The target is a DUF1508 domain-containing protein from Pseudonocardiaceae, and the binder is a nanobody.

Target sequence, possibly one domain of the protein: MAMLVYLHKEEETAASVRYRFHTDGGAERFLVLDKTSETIQPDDGNRDGVFRAAAGKLAKAWLSTHQAPDRLVHQS

Starting nanobody: QLQLVESGGGLVQAGGSMRLSCAASGTSSPPAMGWHRQAPGKQRELVAKIYDESTYYDDSVKGRFTISRDNTKNTVYLQMNSLKVEDTAVYYCAAIVDLINGLTYWGQGTQVTVSS

Predicted complex (target, then binder):
């Protein structure tokens, strides 16, 4: 069963990047990449499968390029 | 559990070269490793990192520093050329195991002092 998780960059500072993420028709949630500690945290504290999919896509992009893309899509 | 041991620091004259080594020992090979530095009174800053075959360098060290990795020895190196007094700092090795769970391991640090 395929899952699509969309990420859209909301705000980026020197220290962090905030993304909005969601599945098709799902509730919009938020996560933050801390550039200094290089950690990704969900705003709501819920580390479920949707969050882990979104965070994993962002983590790979960040580790590969040291850049936070405007948009990302996870497809499993 | 992962342990990181830095070596290679010391005193060097401006314009000189030095190579730092960081050996990782433990149960697994971390996907990303890198070097940070902290000068007195300043915040720790990322200097260079390597993830798979991708590298990143802070603008202040581009063209002068080279990060490389020996996967067979689980060791990362930082070759530092054309050293400046501004490069004086404690250099810390980092292994980023899991950004999602925030699992990063740090070495104890090695002092690099660049004299003019």
């Amino acid at each position: 069963m395929a899952m699509l998780v969309y990420l859209h960059k909301e705000e980026e500072t020197a220290a962090s990047v905030r993304y909005r993420f969601h599945t098709d028709g799902g509730a919009e949630r938020f996560l933050v990449l801390d550039k200094t500690s290089e950690t990704i945290q969900p705003d709501d504290g819920n580390r479920d499968g949707v969050f882990r999919a979104a965070a994993g896509k962002l983590a790979k992009a960040w580790l590969s390029t040291h850049q936070a893309p405007d948009r990302l899509v996870h497809q499993s | 559990q992962l342990q990181l041991v830095e070596s290679g620091g010391g005193l060097v004259q401006a314009g000189g070269s030095m190579r730092l080594s960081c050996a990782a020992s433990g149960t697994s090979s971390p996907p990303a490793m890198g070097w940070h530095r902290q000068a007195p009174g300043k915040q720790r800053e990322l200097v260079a990192k390597i993830y798979d075959e991708s590298t990143y360098y802070d603008d202040s060290v581009k063209g002068r520093f080279t990060i490389s990795r020996d996967n067979t020895k689980n060791t990362v190196y930082l070759q530092m050329n054309s050293l400046k007094v501004e490069d004086t700092a404690v250099y810390y090795c980092a292994a980023i195991v899991d950004l999602i769970n925030g699992l990063t391991y740090w070495g104890q640090g090695t002092q690099v002092t660049v004299s003019s």

The target's site combines a helical stretch from F51 to T65, a strand carrying E38 and I40, and loop residues such as S37, R47 and H66. All mutations are in the nanobody, which is numbered sequentially rather than by an antibody scheme. The structures and their effects on binding are computed predictions, not measurements.

What does L99M do in CDR3? It is predicted to improve binding greatly and is carried forward. Leucine rests against the target's E38, A59 and L63 and makes a backbone-to-backbone hydrogen bond with I40. Methionine keeps all this and also packs against I40 and W62, suggesting that its longer, flexible chain fills the space between strand and helix better.

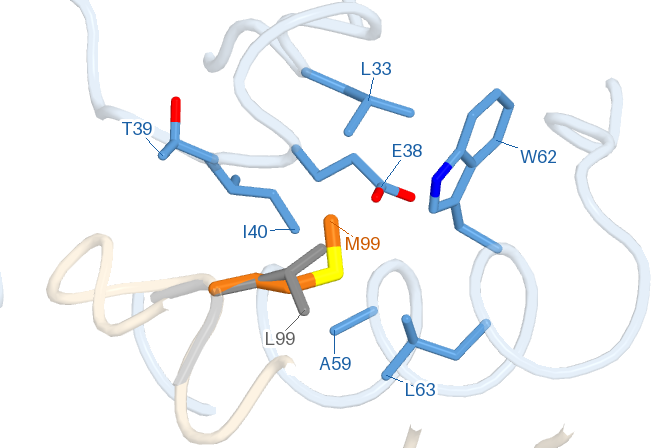
L99M, with the old side chain in gray, the new one in orange, and target residues including I40, W62 and L63 in blue. Dashes in these pictures mark polar contacts in a single prediction; the text follows the consensus of the predictions, so the two can differ.

How does Y51W fare in CDR2? Predicted binding is strongly impaired. Tyrosine lies against the target's K60, L63 and S64, whereas the mutant cannot be placed reliably on the target. The larger ring may not fit beside the helix.

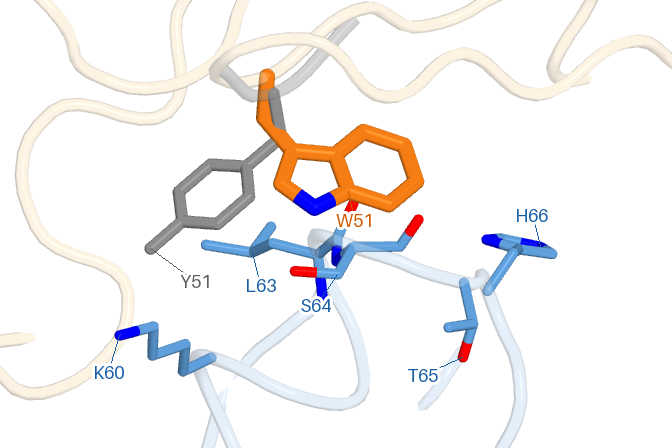
Y51W laid onto the earlier design's pose, near target K60, L63 and S64.

What follows from pairing I96F with I100L in CDR3? The pair is predicted to impair binding severely. I96 touches the target's E38 and L63, while I100 touches F51 and A55 and has a backbone hydrogen bond to R47. The mutant yields no trustworthy arrangement, and neither mutation can be singled out.

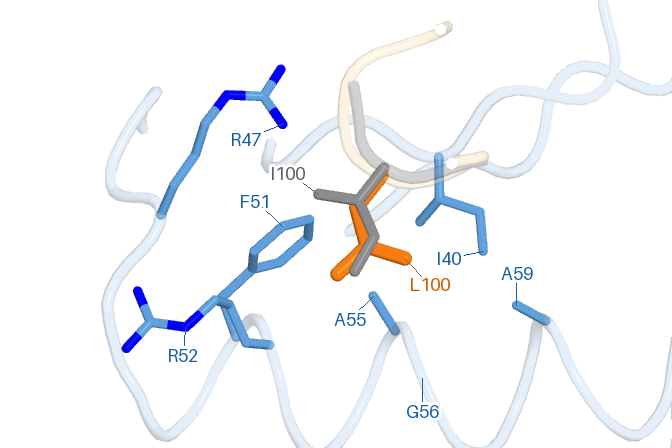
I100L near target R47, F51 and A55.

What about D52E in CDR2 with T104K in CDR3? A large improvement in binding is predicted, and both join the best design so far. T104 only grazes the target's S37, but lysine forms a salt bridge with E38. Position 52 goes from no steady contact to brushing the target's K60. The binder's K49 also gains a hydrogen bond to the backbone of target W62, while I100 loses its bond to R47. The new charge pair is a plausible cause, although the mutations arrive together.

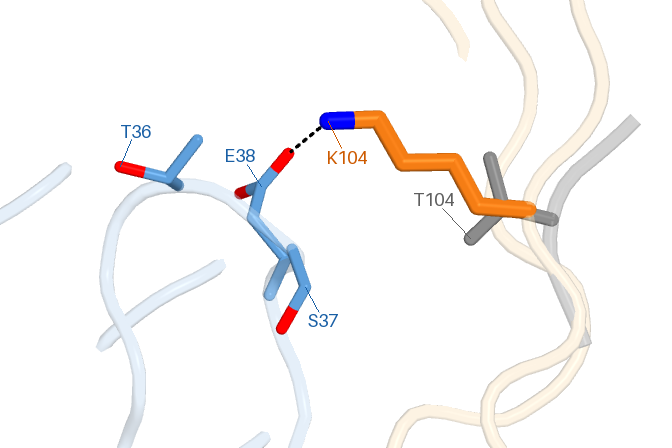
T104K beside target T36, S37 and E38.

What happens when M99L restores leucine? Modelled binding is greatly impaired. Leucine keeps the backbone bond to the target's I40 but does not reach W62, which suggests that reach matters here.

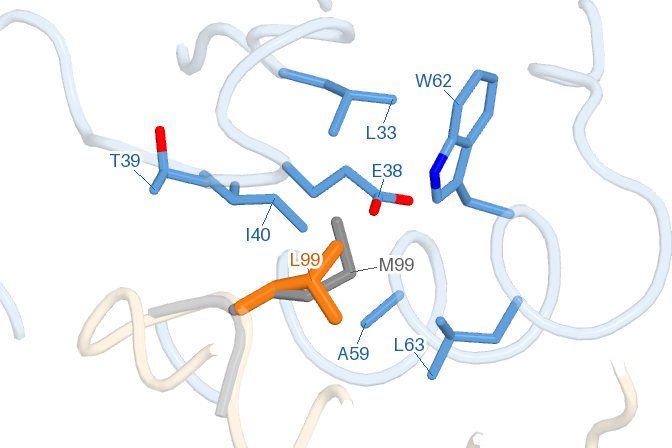
M99L among target I40, A59, W62 and L63.

How does M99I compare? It is predicted to impair binding sharply. Isoleucine preserves the backbone bond but loses packing against the target's I40 and W62. Being hydrophobic is apparently not enough.

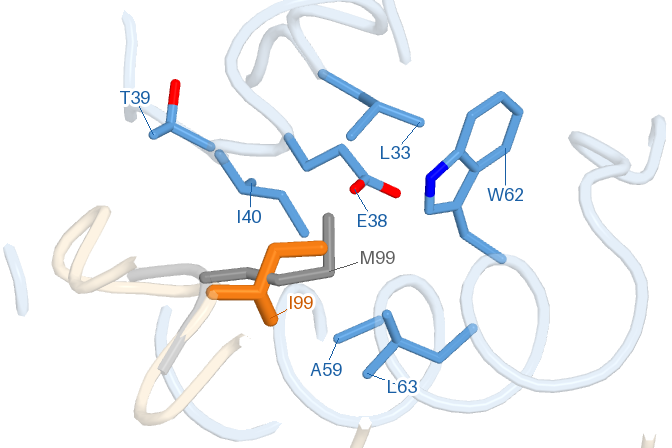
M99I among target E38, I40, W62 and L63.

What does a charged side chain do in M99R? The prediction is a large impairment of binding. Of methionine's contacts, arginine retains only the target's A59, and even the backbone bond disappears. Arginine is long, but its charged tip probably suits this largely nonpolar pocket poorly.

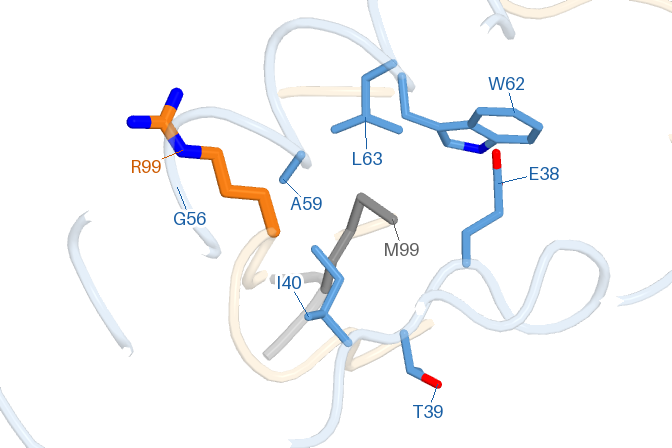
M99R near target I40, A59 and W62.

What does I96F do alone? It is expected to impair binding greatly. Phenylalanine still meets the target's L63 but loses isoleucine's contact with E38, so a flat ring may fit less well than a compact, branched chain.

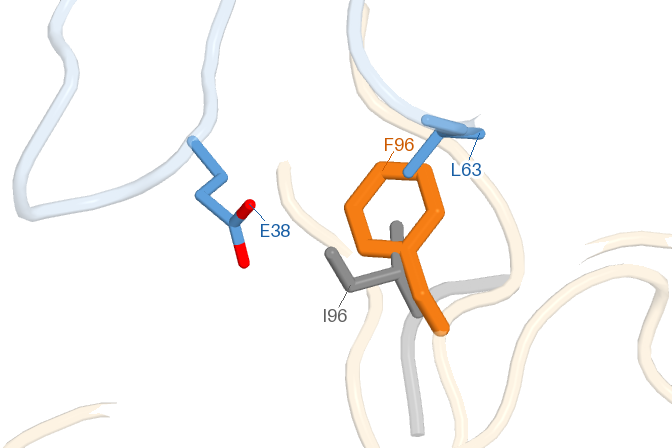
I96F beside target E38 and L63.

How does A32T in CDR1 combine with M99L? Predicted binding is heavily impaired. Position 32 touches the target's L63 either way, while position 99 loses packing against I40, A59 and W62. M99L is costly by itself, so threonine's effect remains unclear.

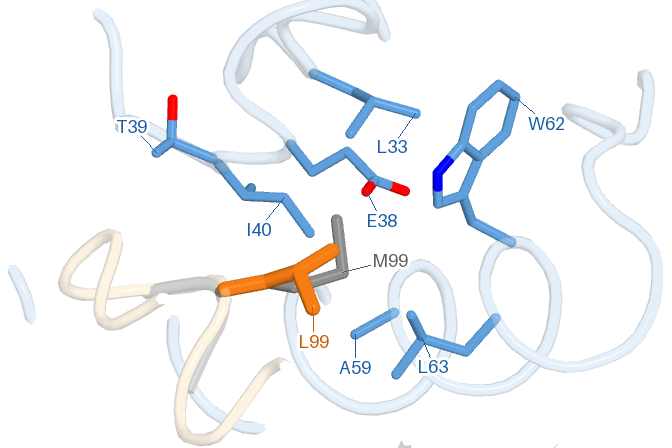
M99L in the double mutant, near target E38, W62 and L63.

What comes of Y56T in CDR2 together with K104N? They are predicted to impair binding substantially. Tyrosine's packing against the target's H66 gives way to glancing contacts with S64, T65 and H66. Asparagine trades the salt bridge for hydrogen bonds to the target backbone at S37 and E38. Either loss could contribute.

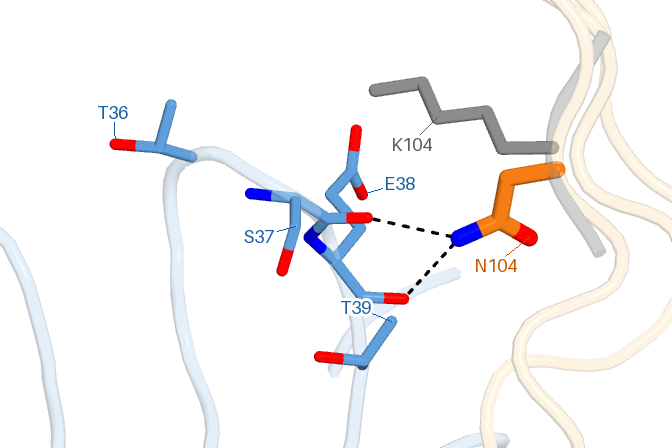
K104N beside target S37 and E38.

What is the effect of E52W? Binding is predicted to stay about the same, and glutamate is retained. It only brushes the target's K60, and tryptophan finds no lasting partner, so this position seems to contribute little.

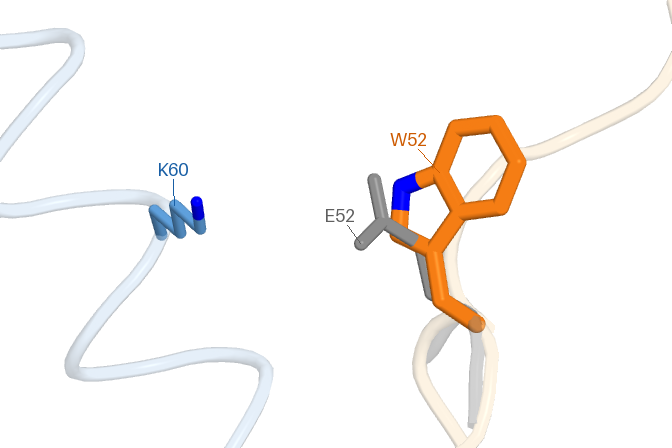
E52W with target K60.

Where does I96Y lead? It leads to a large predicted impairment of binding. Tyrosine touches the target's E38 and L63 just as isoleucine does, so these contacts do not explain the result. The binder's K49 does lose its bond to target W62, hinting that the ring disturbs its surroundings.

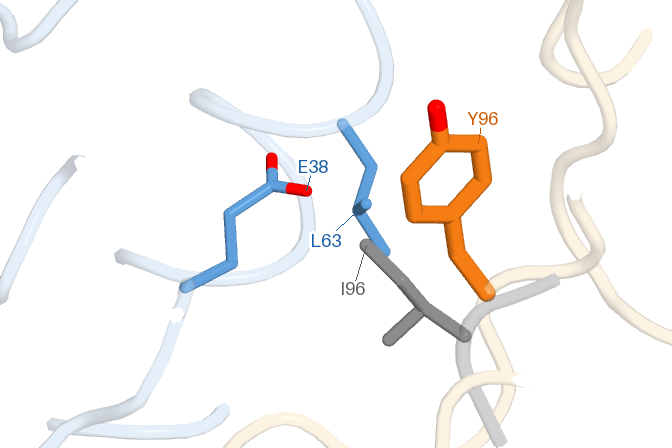
I96Y beside target E38 and L63.

What if Y56L accompanies I100N? Computed binding is strongly impaired. Leucine keeps contact with the target's H66 and adds T65, while asparagine gains the backbone bond to R47 but loses F51. The binder's L46 also parts from target H66, and K49 from W62 and L63. Lost nonpolar packing may be responsible, but the blame cannot be divided between the mutations.

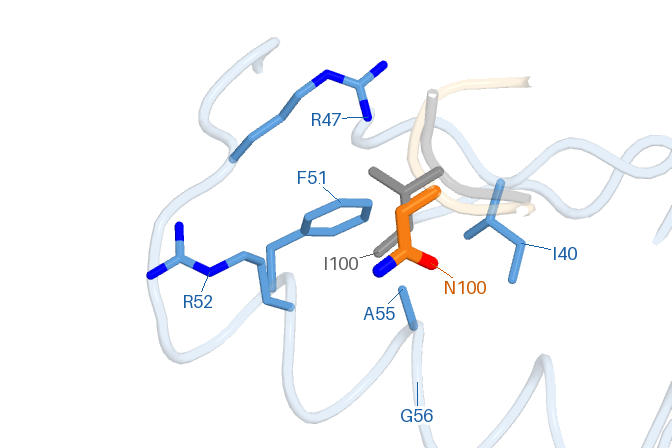
I100N near target R47, F51 and A55.

How does Y56H behave? It leaves predicted binding essentially unchanged, and tyrosine stays. Both rings lie against the target's H66, so the smaller one can apparently do the same job.

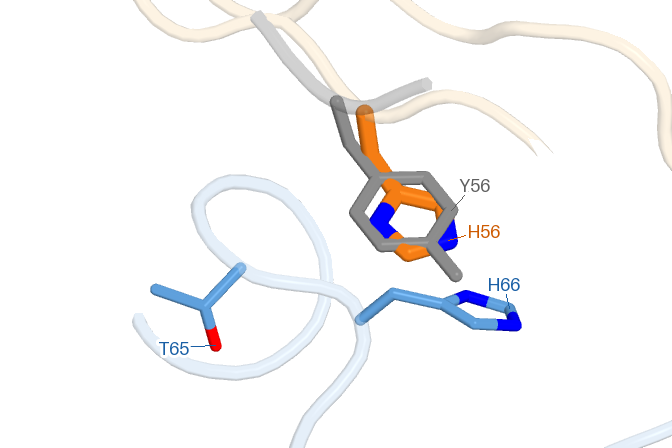
Y56H beside target T65 and H66.

What does K104Q change? It is predicted to impair binding. Glutamine hydrogen-bonds to the backbone of the target's S37 but, being neutral, cannot form the salt bridge with E38. This single mutation supports the value of a positive charge here.

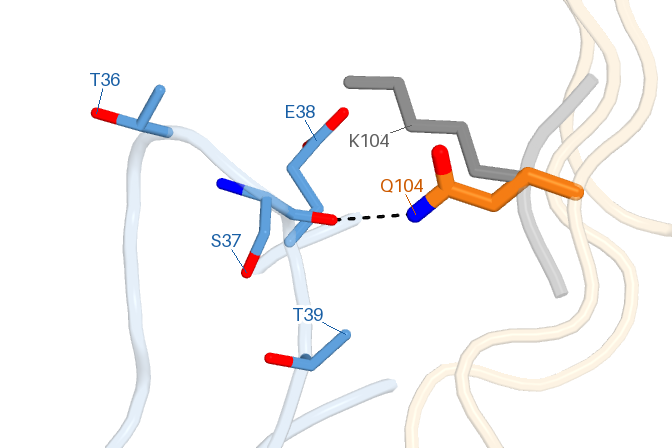
K104Q beside target S37 and E38.

And Y51D? A severe impairment of binding is predicted. Aspartate touches and hydrogen-bonds to the target's S64 but gives up K60 and L63. A polar bond seems a poor exchange for tyrosine's broad contact with the helix.

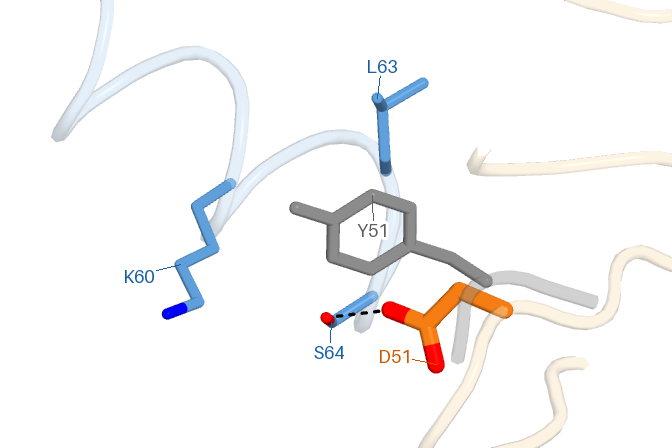
Y51D near target K60, L63 and S64.

What does D98S bring to CDR3? It is predicted to improve binding and becomes part of the best design so far. Neither residue contacts the target steadily. The binder's I100 regains its backbone bond to target R47, but several poorer mutants have that bond too, so contacts do not settle the cause. Removing a negative charge might alter the loop's shape or electrostatics.

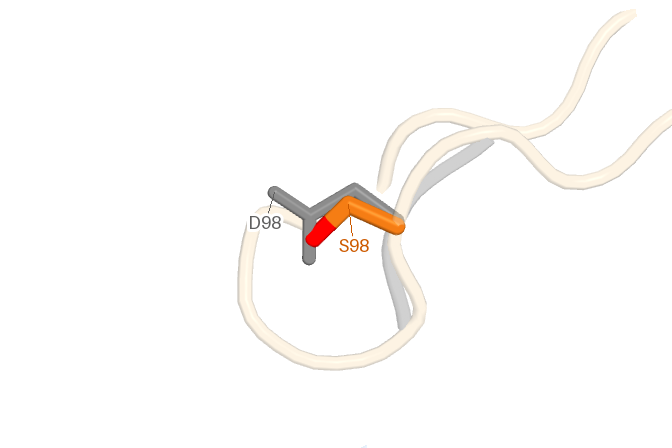
D98S, with no target residue close enough to be drawn.

How do S54Q in CDR2 and I100L fare together? Predicted binding holds roughly level, and neither is kept. Position 54 still touches the target's S64, and leucine preserves isoleucine's contacts while adding R52. This tolerance points to I96F as the likelier problem in the earlier pairing with I100L.

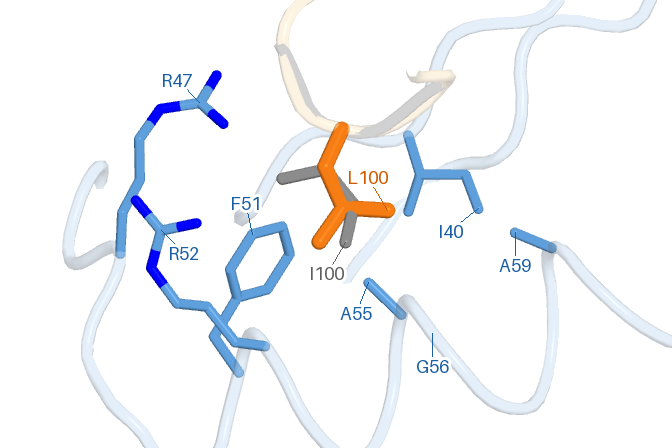
I100L near target F51, R52 and A55.

What results from M99T? It is predicted to impair binding greatly. Threonine keeps the backbone bond but no longer packs against the target's I40 or W62. Like every other replacement tried for methionine, it misses W62.

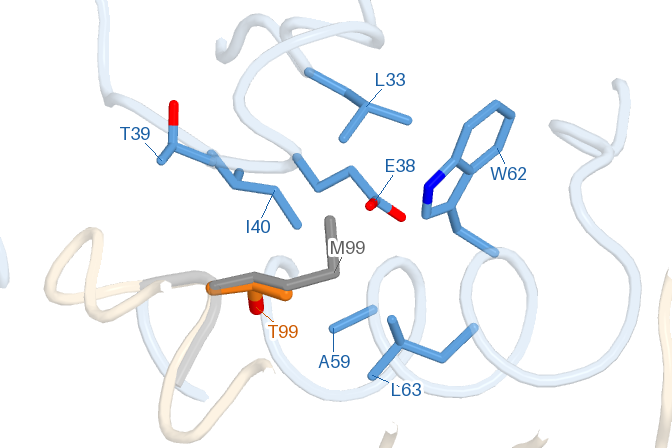
M99T among target I40, A59, W62 and L63.

The best design overall carries D52E, D98S, L99M and T104K. Its interface is modelled with confidence, and its predicted binding is greatly improved over the start.

Final nanobody: QLQLVESGGGLVQAGGSMRLSCAASGTSSPPAMGWHRQAPGKQRELVAKIYEESTYYDDSVKGRFTISRDNTKNTVYLQMNSLKVEDTAVYYCAAIVSMINGLKYWGQGTQVTVSS

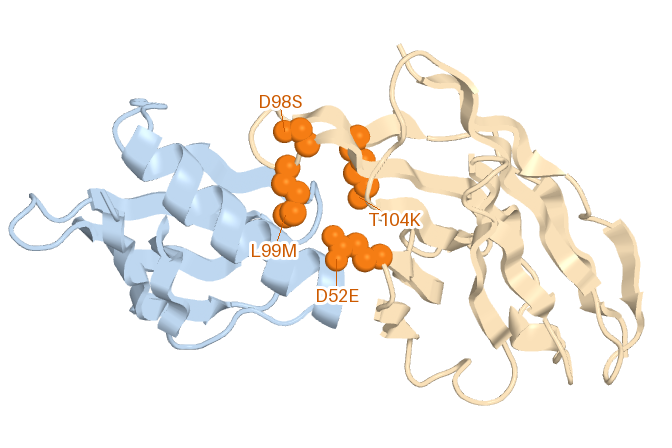
The final complex, with the target in pale blue, the binder in pale orange, and side chains that differ from the start as orange spheres.

Against this target, the predictions favor methionine at binder position 99, bonded through its backbone to the target's I40 and reaching W62, and lysine at 104 to pair with the target's E38. The binder's K49, never varied, also pairs with E38 and hydrogen-bonds to W62 and H66. Around these, the favored binder has a compact isoleucine at 96, tyrosine at 51 against the helix, a ring such as tyrosine or histidine at 56 against target H66, and isoleucine or leucine at 100 against target F51 and A55. Serine is preferred to aspartate at 98, while 52 and 54 appear more permissive.

The predictions argue against shorter or charged side chains at 99, aromatic rings at 96, tryptophan or aspartate at 51, and giving up the positive charge at 104.